Q: The target is a VapC45 PIN like domain-containing protein from unclassified Betaproteobacteria.

Target sequence: MPRSAARLASLTFFLDHQIGRYQVAEALRAAGAKVEVHLDYFAGNVPDVEWIPEVARRNWVLITKDQNIRRNPMERAAYEAAKLRGFVATGKDMSGEELGELLVRCLPGMVRRVAGRPGPLLFTISRGGVFAKLI

Starting minibinder: MSEPKLRRTLVINLEFDGEPVEVHVENEAFIEAYGRVLAANIGPAAEELLKLPGMEDFAGAKIKSFRIVEEPED

Predicted structure:
Amino acid sequence: MPRSAARLASLTFFLDHQIGRYQVAEALRAAGAKVEVHLDYFAGNVPDVEWIPEVARRNWVLITKDQNIRRNPMERAAYEAAKLRGFVATGKDMSGEELGELLVRCLPGMVRRVAGRPGPLLFTISRGGVFAKLI
Amino acid sequence: MSEPKLRRTLVINLEFDGEPVEVHVENEAFIEAYGRVLAANIGPAAEELLKLPGMEDFAGAKIKSFRIVEEPED
Repeated sequence: MPRSAARLASLTFFLDHQIGRYQVAEALRAAGAKVEVHLDYFAGNVPDVEWIPEVARRNWVLITKDQNIRRNPMERAAYEAAKLRGFVATGKDMSGEELGELLVRCLPGMVRRVAGRPGPLLFTISRGGVFAKLI
Repeated sequence: MSEPKLRRTLVINLEFDGEPVEVHVENEAFIEAYGRVLAANIGPAAEELLKLPGMEDFAGAKIKSFRIVEEPED
């Protein structure tokens, strides 16, 4: 098995509620990623303080559009304390199809940044596919 | 002699909103387009990094340094 395929197989990505249930998950799965979605595990109104530790315990890699993890000190502290690894898509007004296409293009880069690496790790992904390491 | 294929990442260290940020650009076309100017270490060339697609979030940032990192392909 190629090293990149082994690294991808070692990861499960978790899509938060804002990403939605279907389009992005389907695109990433078609590209070979293991994907879990928020509403399969948590009610839509579950606060971040409740689901973040559970995602971290499962060693899943977060994908979100919620910039409050970056900008809100309490949410950032919860993220760091949980040792999460994750990505924030920062592109505005992207359809689920556009976001899925972007994340598939960025999938090898996401794998390289988190596979085999301990948290906390936090990157943004711009609409242009540029990574920025925040943590 | 034939070299192994390498993947390049342009790593940019900048200051934005008073905080350090490390930005990674992996698009080869963008790296190629700016590589000659960046390699010359010309001061005004550093500001061209803010014009790369995907750098819109960092408008007004102060470029501190940059480097090209090469890694083997999988």

A: All structures and changes in binding discussed here are predictions, not measurements.

Q: Is complex formation favoured or disfavoured by the binder edit Phe30Leu?

A: Strongly favoured, in the prediction. Phe30, in the binder's first helix, has no steady target contact, and leucine only grazes target Val130. Elsewhere, binder Asp57 and Phe58 gain packing against target Thr90 and Leu134, while binder Val25 loses its packing on Val130. The smaller side chain may let the binder settle better. This becomes the working design.

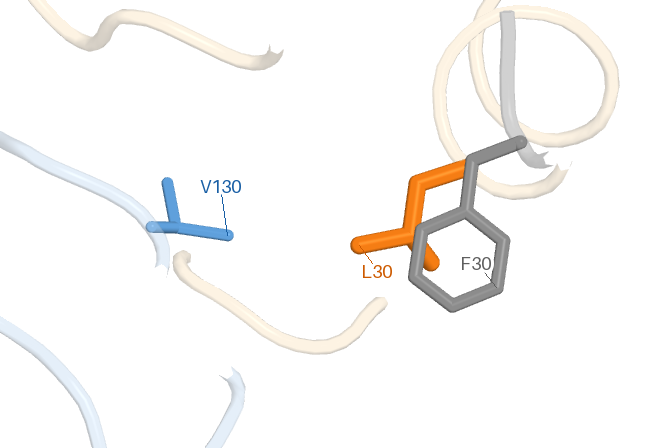
Phe30Leu beside target Val130, with the old side chain gray, the new one orange and target residues blue. The close-ups each come from a single predicted structure, whose polar contacts are dashed; some don't hold up in repeat predictions, and the text doesn't count them.

Q: What is your verdict on Asp17Glu, His24Glu, Asp57Asn and Phe66Tyr: a help, a hindrance, or neither?

A: A predicted help. On the binder's second strand, Glu24 replaces histidine's hydrogen bond to target Arg113 with a salt bridge, losing side-chain packing but keeping the backbone bond to target Phe131. Binder Asn57 still hydrogen-bonds to target Thr90, while positions 17 and 66 make no steady contact. No single edit can be credited, and all four enter the working design.

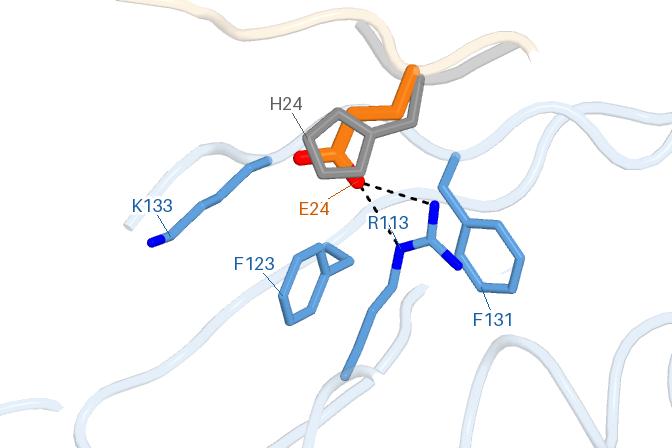
His24Glu with target Arg113, Phe123, Phe131 and Lys133.

Q: In which direction do Val23Thr, Glu26Gln, Leu30Ala and Asp74Pro push binding?

A: Sharply downward, as modelled, and no reliable pose emerges. Binder Glu26, in a loop, forms salt bridges with target Arg112 and Arg113, which neutral glutamine cannot reproduce. The other replaced residues only brush the target. The lost charge is a plausible cause, but it is not isolated.

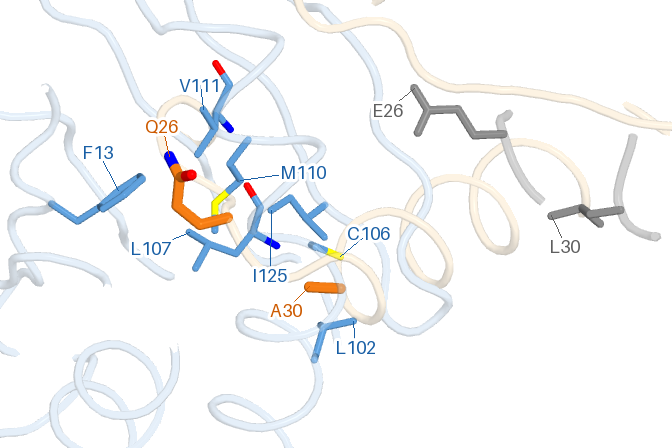
Glu26Gln and Leu30Ala laid onto the earlier pose, with target residues including Leu102, Cys106, Met110 and Ile125.

Q: Does Glu24His alone favour or disfavour the complex?

A: Neither; predicted formation is essentially unaffected. Histidine trades the salt bridge for a hydrogen bond to target Arg113 and packing against Arg113 and Phe131, and the backbone bond persists. So the charge at binder position 24 probably does not explain the earlier gain. The working design keeps glutamate.

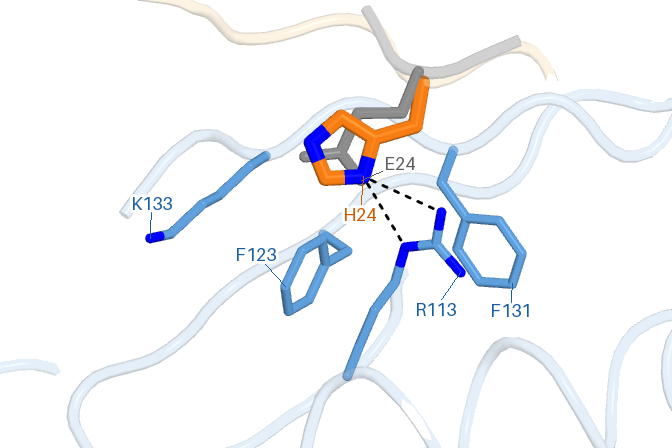
Glu24His with target Arg113, Phe123, Phe131 and Lys133.

Q: Are Ala45Gln, Ile63Leu and Ile68Leu a help, a hindrance, or neither?

A: A help, by the prediction. Binder position 45 lies in a loop and the others in the third strand, none in steady contact with the target before or after. Yet binder Glu24, Asn57 and Phe58 gain packing against target Phe131, Thr90 and Leu134, respectively. The effect may be indirect, through the binder's fold. All three join the working design.

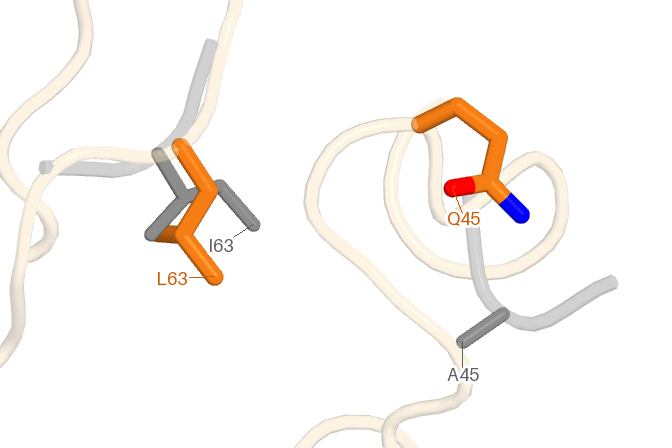
Ala45Gln and Ile63Leu, with the old binder laid onto the new pose and no target residue near enough to draw.

Q: Which way do Glu24Asn, Glu26Phe, Leu30Ala and Glu56Gln move binding?

A: Far downward, in the prediction, leaving no trustworthy pose. This mutant removes the binder's acidic partners for target Arg112 and Arg113, and alters light contacts with target Val130 and Ser126. Since position 24 can do without its charge, losing Glu26 is a likelier cause, though Leu30Ala also recurs here.

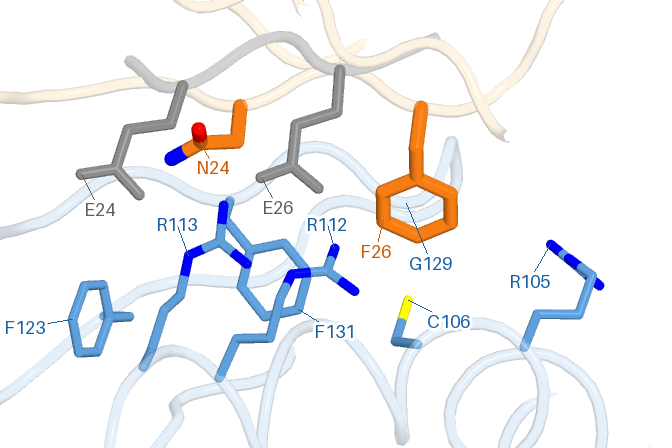
Glu24Asn and Glu26Phe with target residues including Arg112, Arg113, Phe123 and Phe131.

Q: Is the complex favoured or disfavoured by Glu24Asp, Val25Met and Gly54Gln?

A: Heavily disfavoured, as computed, with no dependable placement of the binder. Aspartate keeps the charge but has less reach toward target Arg113. Binder Val25 and Gly54 both skim target Val130, so larger side chains might crowd that spot. These possibilities cannot be separated here.

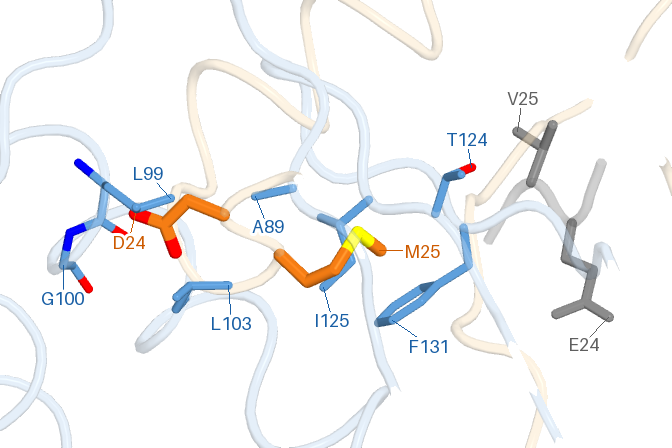
Glu24Asp and Val25Met laid onto the earlier pose, with target residues including Thr124, Ile125 and Phe131.

Q: Your verdict on Arg7Pro, Val21His and Phe58Leu?

A: A major predicted hindrance, and the pose becomes uncertain. In the working design, Val21 packs against target Leu134, and Phe58 against target Ala132 and Leu134. A polar histidine and a smaller leucine could weaken this hydrophobic patch. Proline removes binder Arg7's contact with target Arg112 and may also disrupt the binder's first strand.

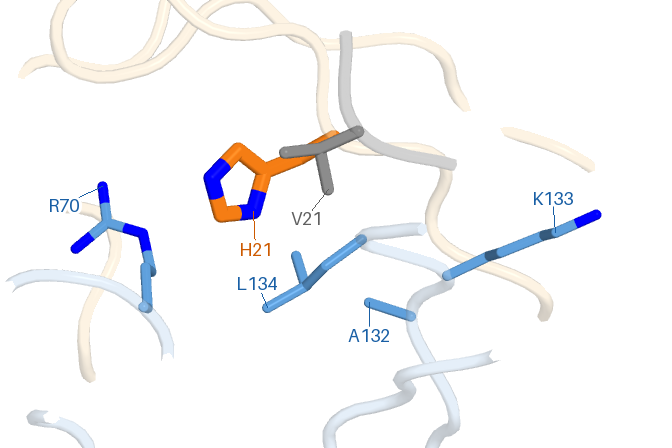
Val21His with target Arg70, Ala132, Lys133 and Leu134.

Q: Where do Glu19Lys, Glu22Tyr and Glu26Lys push binding?

A: Steeply downward, the prediction says, without a credible pose. In the working design, Glu19 on the second strand forms salt bridges with target Arg70 and Arg76, as Glu26 does with Arg112 and Arg113. Lysines would turn those attractions into repulsions. Binder Glu22 bonds to target Lys133 through its backbone, which tyrosine could in principle preserve.

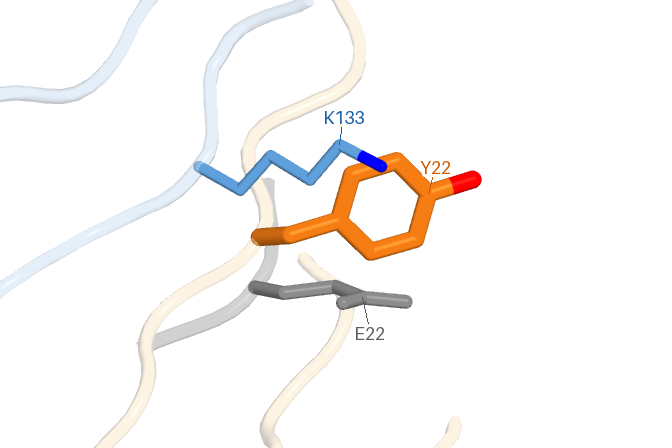
Glu22Tyr laid onto the earlier pose, beside target Lys133.

Q: Does Glu24Leu favour or disfavour complex formation?

A: Neither, as modelled. Leucine gives up the salt bridge to target Arg113 but packs against target Phe123 as well as Phe131, keeping the backbone bond. Hydrophobic contact appears to compensate at this spot, where aromatic and charged groups meet. Glutamate stays in the working design.

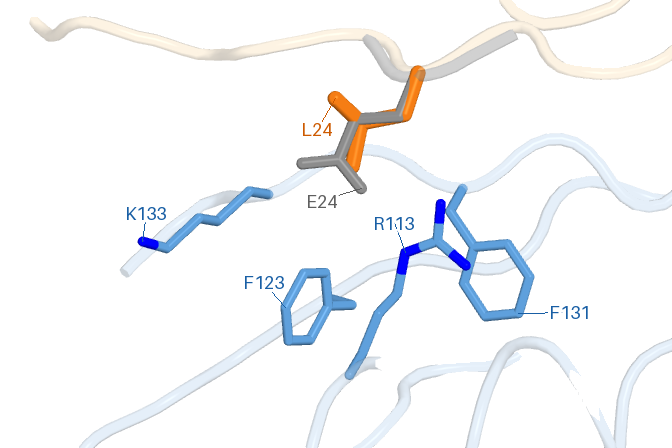
Glu24Leu with target Arg113, Phe123, Phe131 and Lys133.

Q: Is Gly54Trp a help, a hindrance, or neither?

A: A large hindrance, in the prediction. This binder loop glycine lightly touches target Ser126 and Val130. Tryptophan packs against Val130, but the working design's salt bridges from Glu17 to target Arg71 and from Glu19 to target Arg76 disappear. The bulky ring may shift the binder, or the loop may need glycine's flexibility.

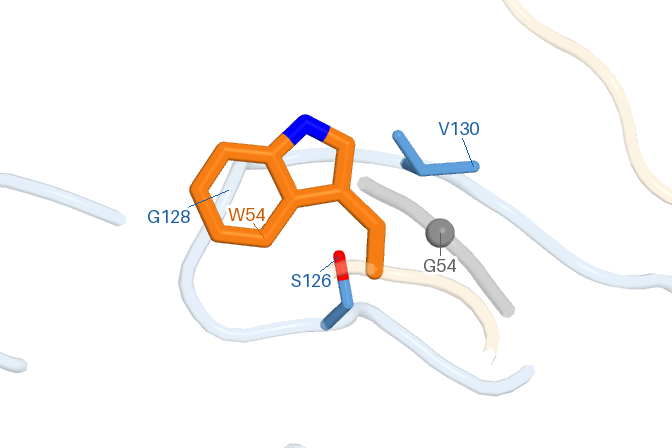
Gly54Trp with target Ser126, Gly128 and Val130.

Q: In which direction does Glu22Phe push binding?

A: Nowhere; predicted binding stays about level. Both residues hydrogen-bond to target Lys133 backbone to backbone, as paired strands do, so the side chain seems to matter little. The working design is unchanged.

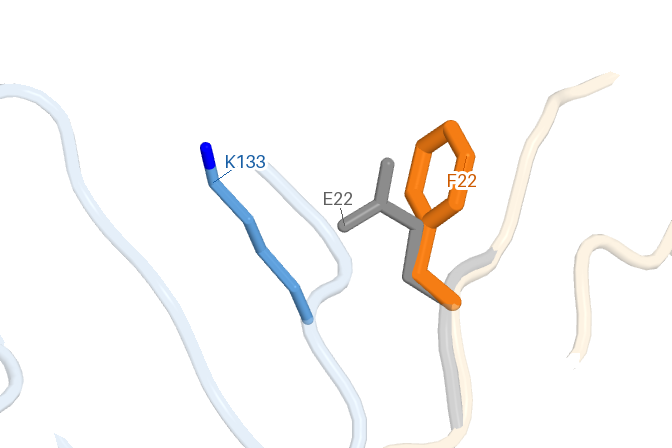
Glu22Phe beside target Lys133.

Q: Is the complex favoured or disfavoured by Arg7Asp, Glu17Trp, Glu24Tyr and Phe58Trp?

A: Disfavoured, as computed. Binder Tyr24 and Trp58 pack more widely along the target's strands, and Asp7 removes a like charge near target Arg112 without forming a steady contact. But Trp17 loses the salt bridges that this loop position makes with target Arg70 and Arg71 in the working design. Binder Phe16 also leaves Arg70, and Glu19 leaves target Arg76. The added packing apparently cannot make up for this.

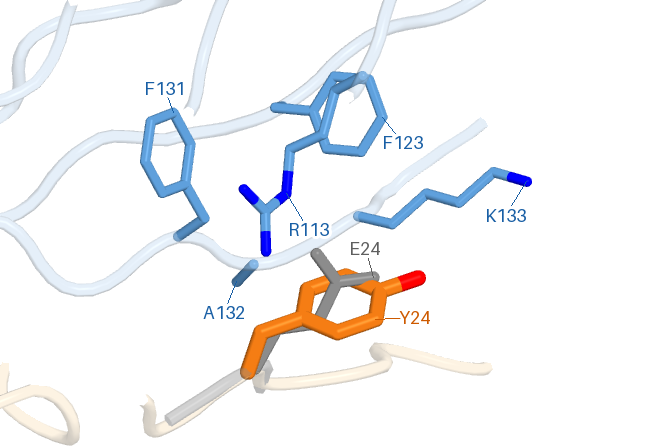
Glu24Tyr with target Arg113, Phe123, Phe131, Ala132 and Lys133.

Q: What is your verdict on Arg7Glu, Glu17Gln and Glu19Trp?

A: A predicted hindrance. Binder Glu7 and Gln17 make no steady contact, and Trp19 merely packs against target Arg76. The salt bridges to target Arg70, Arg71 and Arg76 are gone, along with packing by binder Phe16 and Glu24. This arginine cluster seems to prefer acidic partners.

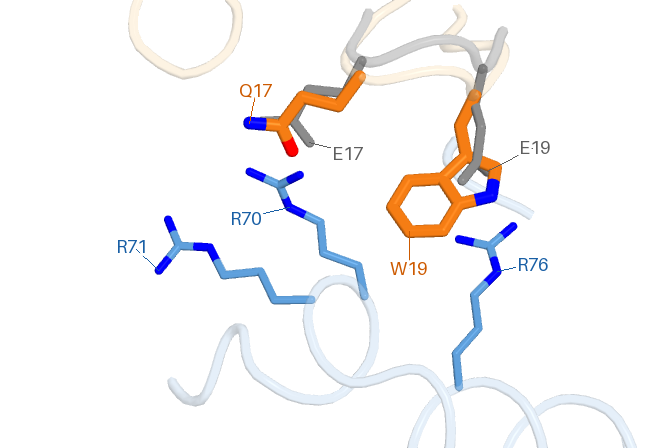
Glu19Trp and Glu17Gln with target Arg70, Arg71 and Arg76.

Q: Which way do Glu17Asp, Glu24His and Leu30Gln move binding?

A: Downward, in the prediction. Binder Asp17 keeps its charge yet loses hold of target Arg70 and Arg71, perhaps because it is too short, and binder Phe16 slips off Arg70. Binder Gln30 gains a hydrogen bond to the backbone of target Gly128. His24 regains its earlier contacts and made little difference alone, so suspicion falls on positions 17 and 30.

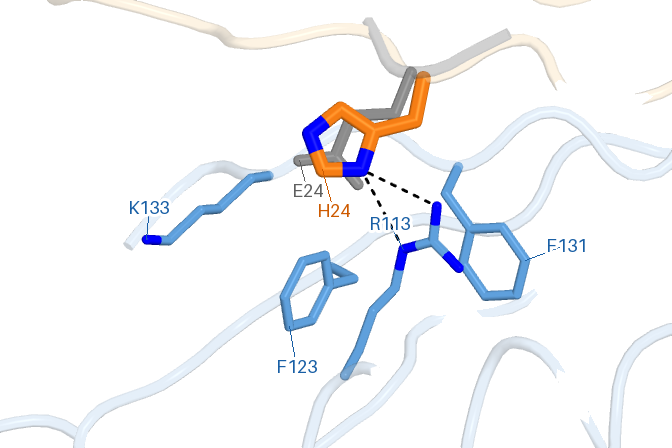
Glu24His with target Arg113, Phe123, Phe131 and Lys133.

Q: Do Glu22Tyr, Glu26Lys and Asp74Tyr favour or disfavour the complex?

A: They are predicted to disfavour it greatly, and no convincing pose remains. Lys26 would set a positive charge against target Arg112 and Arg113, while Tyr74 removes the salt bridges from the working design's tail to target Arg3 and Arg7. Position 22 tolerates phenylalanine, so the other edits are likelier causes.

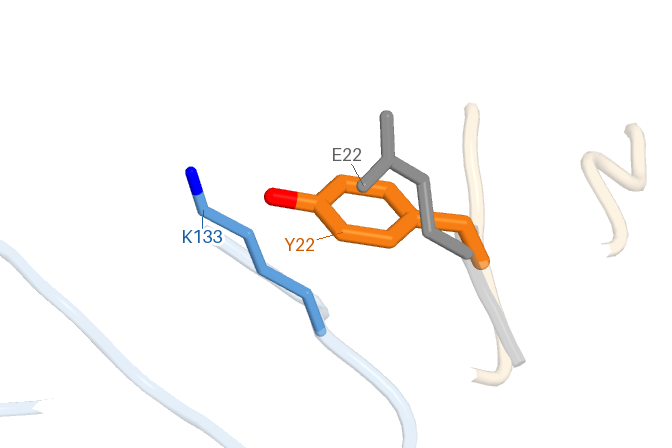
Glu22Tyr laid onto the earlier pose, beside target Lys133.

Q: Which design comes out best overall?

A: The working design carrying Asp17Glu, His24Glu, Phe30Leu, Ala45Gln, Asp57Asn, Ile63Leu, Phe66Tyr and Ile68Leu. It is predicted to bind far better than the start, with a confidently modelled interface.

Final sequence: MSEPKLRRTLVINLEFEGEPVEVEVENEALIEAYGRVLAANIGPQAEELLKLPGMENFAGAKLKSYRLVEEPED

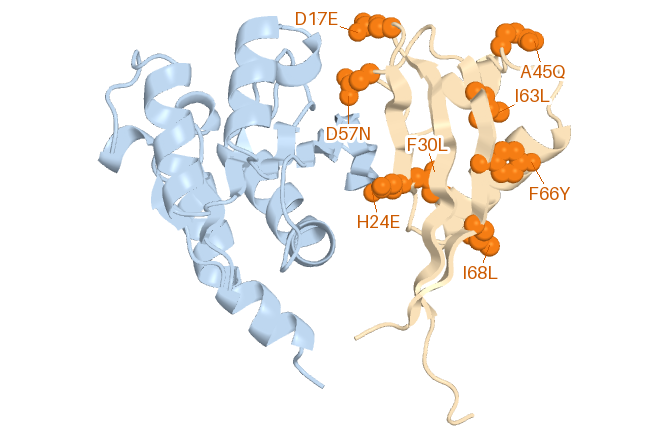
The final complex, with the target pale blue, the binder pale orange and side chains that differ from the start as orange spheres.

Q: What does this target want from a binder?

A: The predictions favour a strand that pairs with target Phe131 and Lys133, flanked by acidic side chains. Binder Glu17 and Glu19 meet target Arg70, Arg71 and Arg76, Glu26 meets Arg112 and Arg113, and Asp74 meets Arg3 and Arg7. Every mutant replacing Glu26 fares far worse, although none changes it alone.

They also favour hydrophobic Val21 and Phe58 on the binder against target Leu134, with Phe16 against target Arg70 and a hydrogen-bonding residue at 57 for target Thr90. Binder position 30 does much better with leucine than phenylalanine. Position 22 accepts glutamate or phenylalanine, and position 24 glutamate, histidine or leucine.

They argue against bulk at binder Gly54, against neutralising or reversing the acids at 17, 19 and 26, and against adding packing at the expense of those salt bridges.